The target is GG12239, a protein from the melanogaster group of fruit flies, and the sequence used here may be just one domain of it.

Target sequence: MGNAAHVAIIGHWKKSDMLLLNQNIFVQGRKRAKVSHKFHYTQKSDPKVISAVVLTNYDKSTFGAEGSLLEGGPNNIYCSIRLSARNNHDINFNLKIYSNNNVLQ

The site centers on a strand near the target's N-terminus and the loops on either side. A 93-residue minibinder pairs its first strand with that one and lays a helix alongside.

Starting binder: SNERIYHFHAIFYNPEDLSRFTTIRVKAVVKDGILRIYGIREQEGTASGSSSPPRESNRKIRIPLPPSAKSAEEIARVIQDYFRAELERRYRQ

Modelled complex:
């Protein structure tokens, strides 16, 4: 049992940034296979430029699950993320996406 | 359990070329109001998928932790701010 917290910050996250999304993502793990989950974030009206993507991994073991940026993210108005977990581990993340309030030209 | 180990992962884009970035991975613990950072690994990468081999460091960094920084995410921001400032100094070279 790990007594650890794993936080990934992609981009530049400042205190003044506005929160665009705060979402928990859970996918139950499998005993003998990894699990993978793709998450897509888009904006429809009045899109703001993403400044940071923050992933907090709640899995109790060290490095049993991870998240990575597939497309978009910082300096874009959309973001695609892959979450994956090794066998016997859950995908159990909090995802926050922040903006510096810039608008794409 | 008297200590919680924080694993921090941050990706810093090169301000002069957004296709290039530096990934920094560290371990950290908080003890007696001090954030103690160790296990530092640094790796450069590109949007096309190429990356350098990771570079490891034996540095030990100690930062007074603001009392308001209690969550793992708040602690991660303190760590990010430290390394962002270090990388910005390098770019001035």
């Amino acid at each position: 049992m790990g007594n650890a917290a794993h936080v990934a910050i992609i981009g530049h996250w400042k205190k003044s940034d506005m929160l665009l999304l705060n979402q928990n993502i859970f996918v139950q793990g499998r005993k003998r296979a990894k699990v993978s989950h793709k998450f897509h974030y888009t904006q429809k009206s009045d899109p703001k430029v993403i400044s940071a993507v923050v992933l907090t991994n709640y899995d109790k073991s060290t490095f049993g699950a991870e998240g990575s940026l597939l497309e978009g993210g910082p300096n874009n108005i959309y973001c695609s993320i892959r979450l994956s977990a090794r066998n016997n581990h859950d995908i159990n993340f909090n995802l926050k996406i922040y903006s510096n309030n810039n608008v794409l030209q | 359990s008297n200590e919680r180990i924080y694993h921090f992962h941050a990706i810093f884009y090169n301000p002069e070329d957004l296709s290039r970035f530096t990934t920094i991975r560290v371990k950290a613990v908080v003890k007696d109001g001090i954030l103690r950072i160790y296990g530092i690994r640094e790796q450069e990468g590109t949007a096309s998928g190429s990356s350098s081999p990771p570079r490891e460091s034996n540095r030990k960094i100690r930062i007074p932790l603001p009392p308001s920084a209690k969550s793992a995410e708040e602690i991660a921001r303190v760590i990010q701010d430290y390394f962002r400032a270090e990388l910005e100094r390098r770019y001035r070279q």

The binder's strand forms backbone hydrogen bonds with target A5, V7, I9 and G11, while its helix reaches target H12, W13, K15, T56 and K96. All structures and binding outcomes here are computed predictions, not laboratory measurements. Each variant edits the best binder so far, called the parent, and is compared with it.

## R77A

What happens when binder R77, a helix residue resting against target W13 and K15, shrinks to alanine? The edit is predicted to be deleterious, so the parent stays. No reliable bound arrangement emerges, but alanine is probably too short to cover the tryptophan ring.

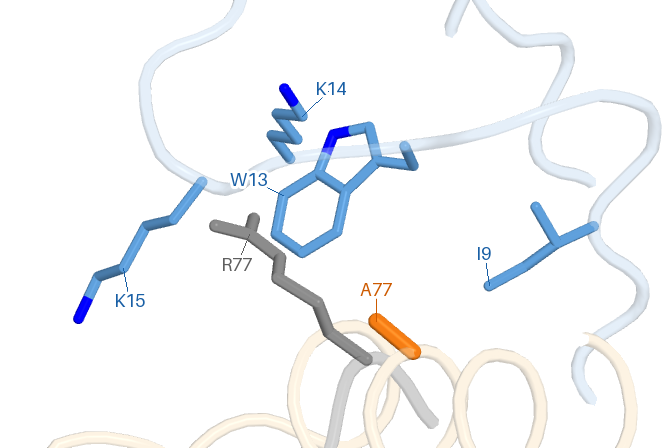
R77A is shown with the old side chain in gray, the new one in orange, and target I9, W13, K14 and K15 in blue. Dashes in these pictures mark polar contacts in a single prediction; only those that persist from model to model count as bonds in the text.

## F8I

Binder F8 touches target I9 from the paired strand, so how does isoleucine fare there? F8I is predicted to stabilize the complex and becomes the parent. I8 contacts target V7 instead, and its branched, strand-favoring side chain may suit this nonpolar patch.

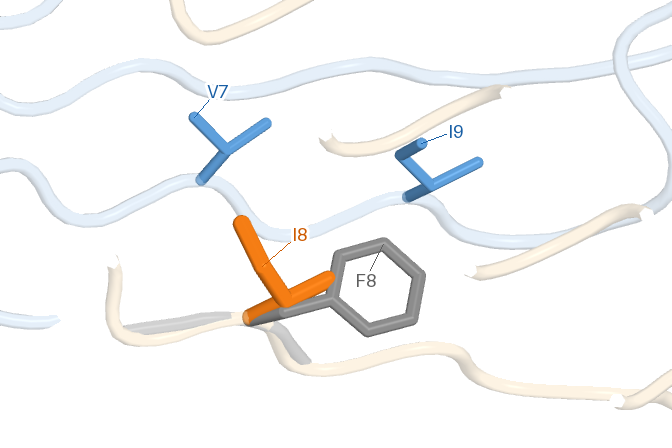
F8I sits beside target V7 and I9.

## I5W

What about tryptophan at binder I5, a loop residue whose backbone bonds to target N3 and A5? This edit is predicted to destabilize the complex and is dropped. W5 only grazes that stretch, and binder I11 loses its backbone bond to target G11, suggesting that the bulky ring disturbs the pairing.

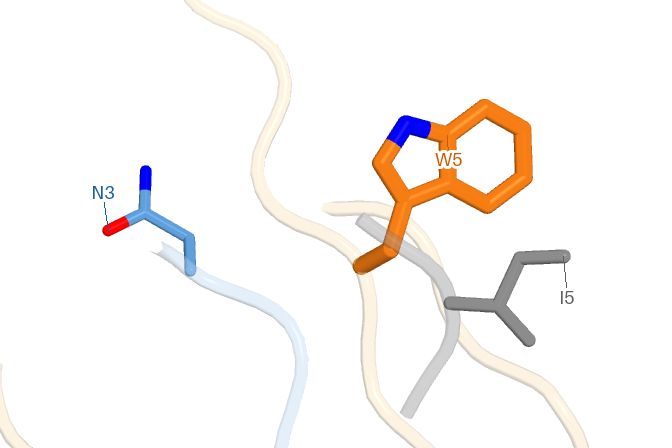
I5W appears with target N3.

## A10F

Binder A10, on the strand, hardly reaches target I9. What does phenylalanine do in its place? It is predicted to be strongly beneficial and joins F8I in the parent.

F10 settles against target I9, probably burying nonpolar surface that alanine leaves open. Binder Y13 and Q80 also gain contact with target G11 and W13, respectively, although Q80 gives up its bond to G11.

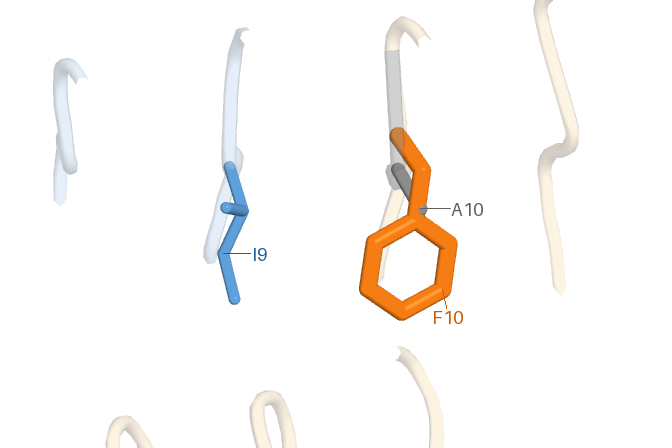
A10F is drawn next to target I9.

## R77H

Can histidine stand in for binder R77 against target W13 and K15? The swap is predicted to be neutral, and the parent keeps arginine. H77 retains both contacts and hydrogen-bonds to the W13 backbone, so reaching this loop may matter more than carrying a full positive charge.

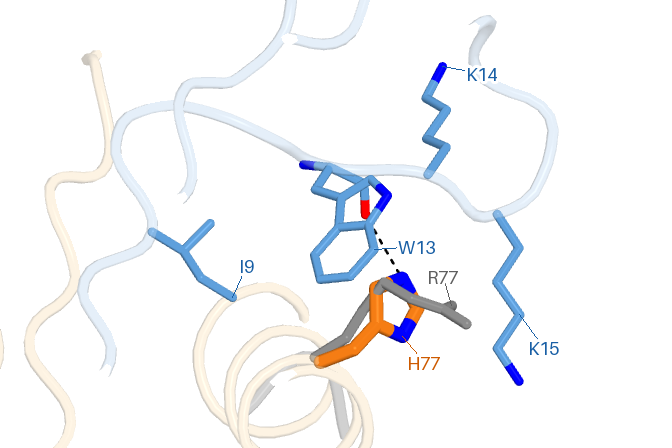
R77H lies near target W13, K14 and K15.

## H7N, H9F and R77E

Binder H7 pairs with target A5 and V7, binder H9 with target V7 and I9, and binder R77 leans on target W13 and K15. What if they become asparagine, phenylalanine and glutamate? Predicted stability is about the same, and the parent stands.

N7 shifts its pairing to target H6 while binder I5 loses its backbone bonds. F9 keeps the old pairing, and E77 still touches target W13 while bonding to the K15 backbone. These preserved contacts may explain why even a charge reversal is tolerated in this combination.

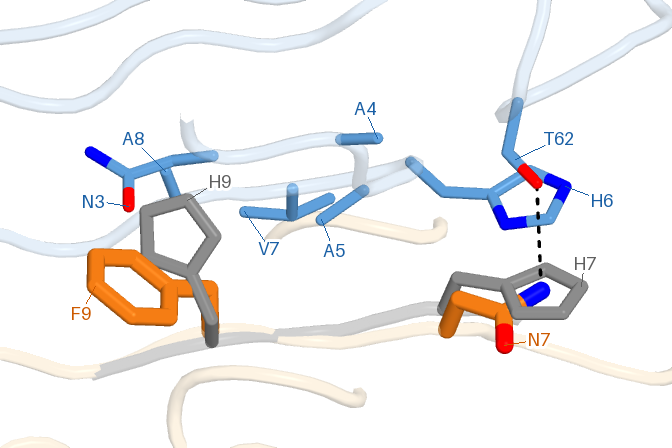
H7N and H9F are shown along target N3 through A8.

## N2S, I11Q and Y13V

Binder N2, in a loop, brushes target M1 and G2. On the strand, binder I11 pairs with target I9 and G11, and binder Y13 meets target I10, G11 and P74. How do serine, glutamine and valine compare? Together they are predicted to be strongly deleterious and are discarded.

S2 remains peripheral and Q11 keeps the pairing, but V13 merely skims target P74, and binder L18 leaves target N75. Losing the tyrosine's broad ring is a plausible cause, though it is not isolated.

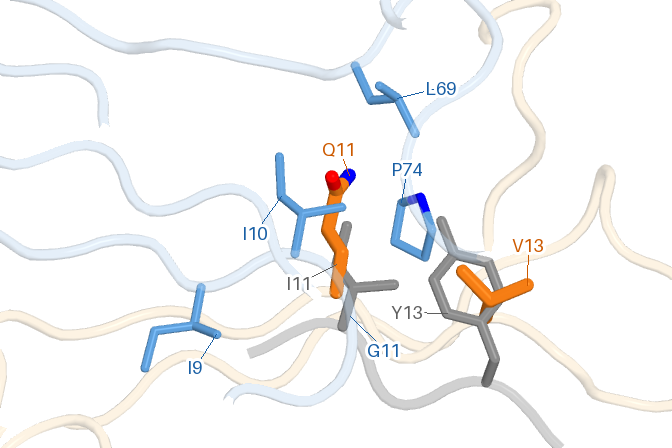
I11Q and Y13V appear with target I9, I10, G11 and P74.

## E3K

Does charge matter at binder E3, a loop residue in faint contact with target N3? Lysine is predicted to be neutral and is not adopted. K3 touches the same residue just as lightly, so its charge probably has little to act on.

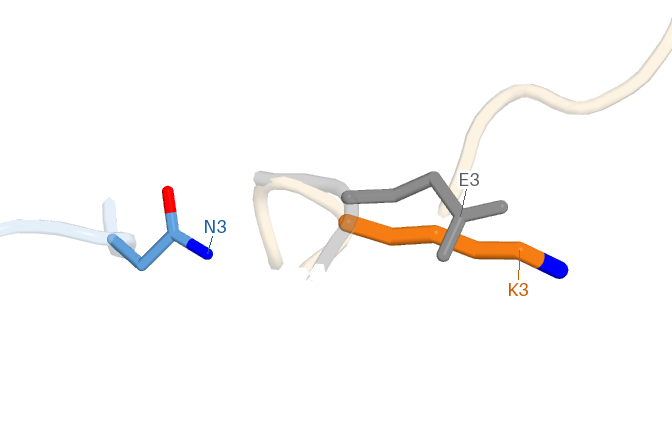
E3K is shown near target N3.

## Q80M

Binder Q80, on the helix, nestles against target I9, H12 and W13 and bonds to the W13 backbone. What follows from making it methionine? The edit is predicted to destabilize the complex greatly, so glutamine stays.

M80 has the same neighbors but cannot donate a side-chain hydrogen bond, and binder R84 also loses its bond to target H12. Filling the space is apparently not enough without these polar links.

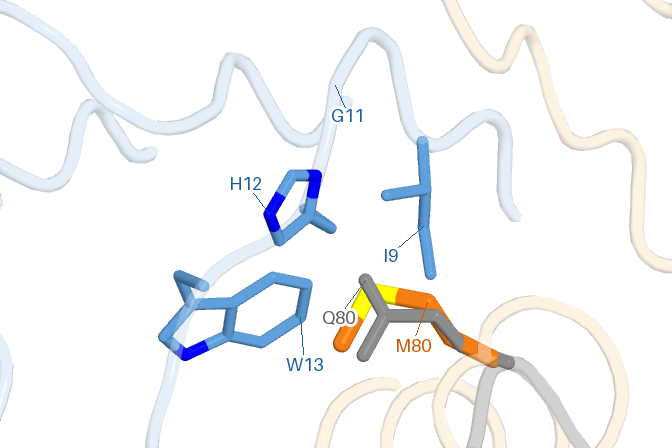
Q80M sits among target I9, G11, H12 and W13.

## F10W, E73Y and Q80F

Binder F10 covers target I9, and binder Q80 holds the target's W13 loop. Binder E73, also on the helix, bonds to target T56 and forms a salt bridge with target K96. What do tryptophan at 10, tyrosine at 73 and phenylalanine at 80 bring? They are predicted to be severely deleterious and are left behind.

The binder can no longer be placed with confidence. Crowding and lost polar bonds are both plausible, but no single edit can be blamed.

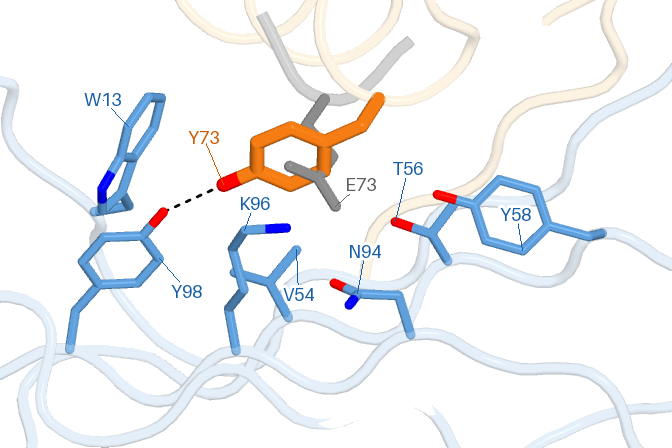
E73Y is drawn with target W13, V54, T56 and K96.

## Y6L, F12V and Q80K

On the strand, binder Y6 touches target A5 and binder F12 grazes target G11. What if they become leucine and valine, while binder Q80, bonded to target W13, becomes lysine? A large destabilization is predicted, and the parent is unchanged.

L6 and V12 make little or no contact. K80 keeps target I9 and bonds to the G11 backbone, but abandons H12 and W13. That loss is a reasonable suspect, given Q80M.

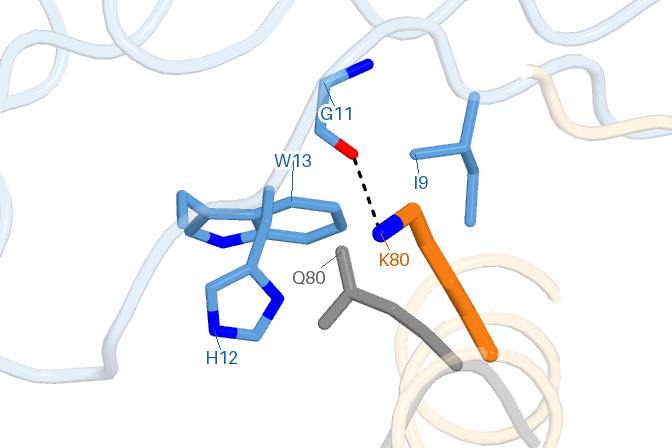
Q80K appears beside target I9, G11, H12 and W13.

## I5V, H7Y and Y13H

Binder I5 and H7 pair along target N3 to V7, while binder Y13 lies against target I10, G11 and P74. How do valine, tyrosine and histidine fare? The set is predicted to be highly deleterious and is not kept.

Y7 touches target A4, H6, T62 and F63, but V5 loses the bond to target N3, and H13 has no lasting contact. Binder Q80 also slips off target W13. Replacing Y13 is again a suspect, though the other edits may contribute.

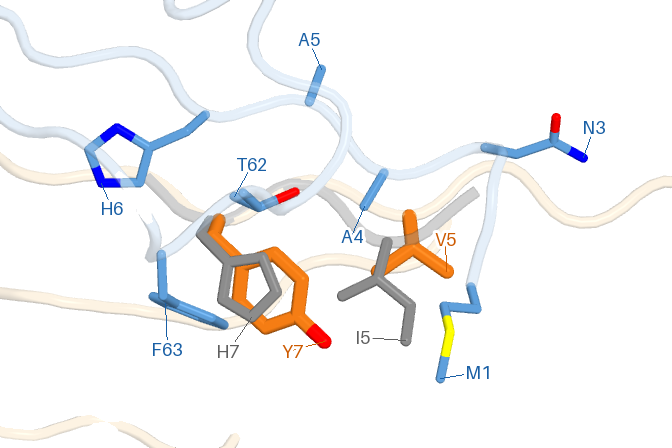
H7Y and I5V are shown with target N3 through H6, T62 and F63.

## I11L, A76G and Q80E

Binder I11 pairs with target I9 and G11, binder A76 faces target V7 and I9 from the helix, and binder Q80 bonds to target W13. What comes of leucine, glycine and glutamate here? They are predicted to destabilize the complex sharply, and the parent remains.

With no dependable bound structure, contacts cannot explain this. Glycine may loosen the helix, and glutamate lacks glutamine's hydrogen-bond donor.

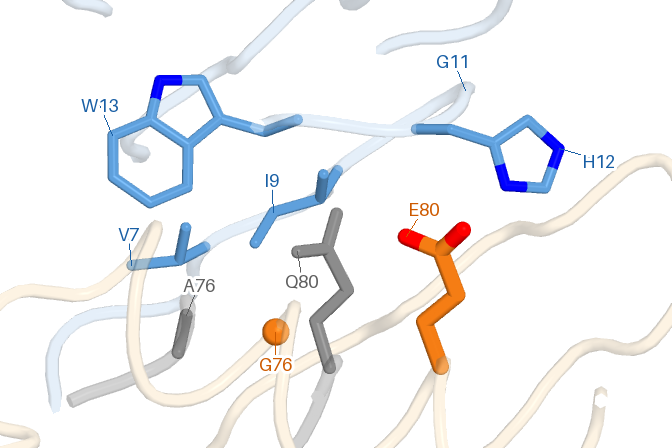
Q80E and A76G are drawn with target V7, I9, H12 and W13.

## Y6L, I11R and A72K

Binder Y6 and I11 rest on target A5 and I10, respectively, and binder A72, on the helix, meets target Y58. What happens with leucine, arginine and lysine? This variant is predicted to be beneficial and becomes the parent.

L6 moves to target H6, R11 preserves the pairing and the I10 contact, and K72 makes only glancing contacts. Binder H7 and H9 gain bonds to the backbone of target H6 and N3 as binder I5 loses its pairing. The rearrangement may help, but a similar shift accompanies the neutral variant containing H7N, so the cause is uncertain.

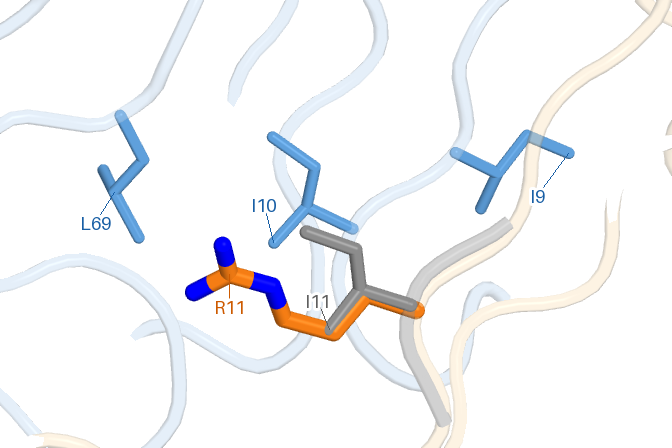
I11R lies near target I9, I10 and L69.

## H7R

Binder H7 now bonds to target H6 and touches target F63, so what does arginine change? The edit is predicted to be neutral, and histidine stays. R7 keeps those contacts and adds a backbone bond to target V7, without an evident benefit.

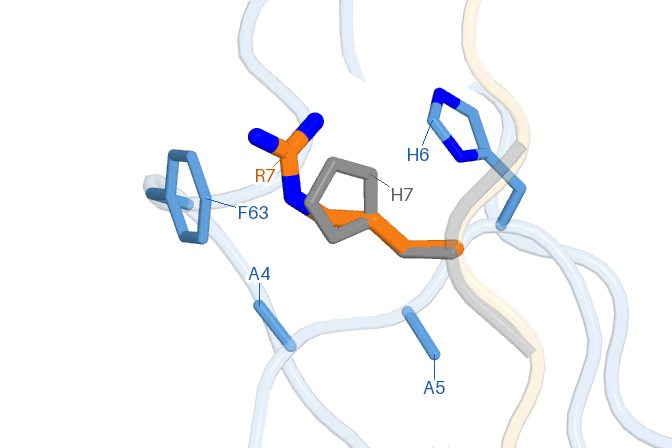
H7R is shown with target A4, A5, H6 and F63.

## H9S

Binder H9 contacts target N3, A4, A5 and A8 while pairing with V7 and I9. Can a small serine do the job? Predicted stability is essentially unchanged, and the parent is retained. S9 keeps only the pairing and the A8 contact, suggesting that the rest is dispensable.

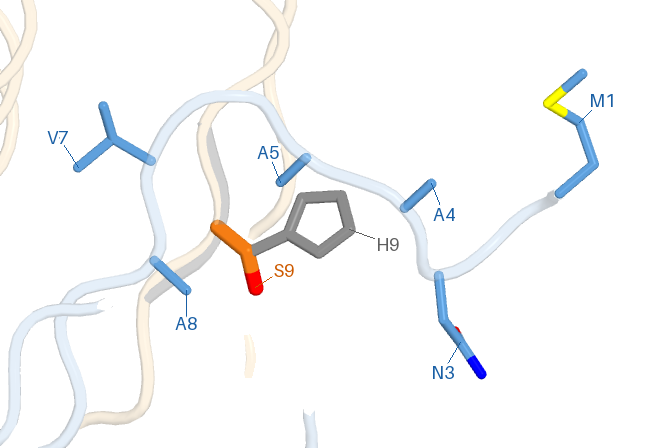
H9S appears with target N3, A4, A5, V7 and A8.

## What the predictions favor

The best design carries Y6L, F8I, A10F, I11R and A72K. It is predicted to form a far more stable complex than the starting binder, with a confidently modelled interface.

Final binder: SNERILHIHFRFYNPEDLSRFTTIRVKAVVKDGILRIYGIREQEGTASGSSSPPRESNRKIRIPLPPSAKSKEEIARVIQDYFRAELERRYRQ

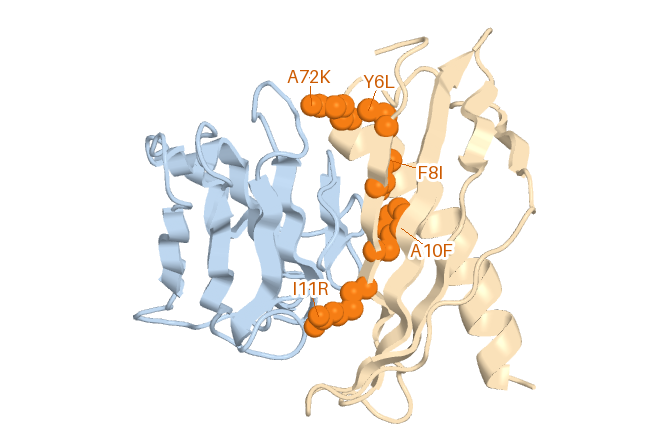
The final complex shows the target in pale blue and the binder in pale orange, with side chains that differ from the start as orange spheres.

The predictions favor a binder strand that pairs with target H6 through G11 and offers nonpolar side chains near target V7 and I9. Isoleucine at binder position 8 helps, and phenylalanine at 10 helps greatly. Binder positions 7, 9 and 11 bond through their backbones and can accept quite different side chains.

On the binder's helix, the predictions favor glutamine at 80, bonded to the target W13 backbone, and a side chain at 77 long enough to reach that tryptophan. Binder Y13, E73 and A76 also seem worth keeping as aromatic, acidic and small nonpolar contacts, though that evidence comes only from combined edits. The changes to avoid in the binder are tryptophan at 5, alanine at 77 and, above all, losing the glutamine at 80.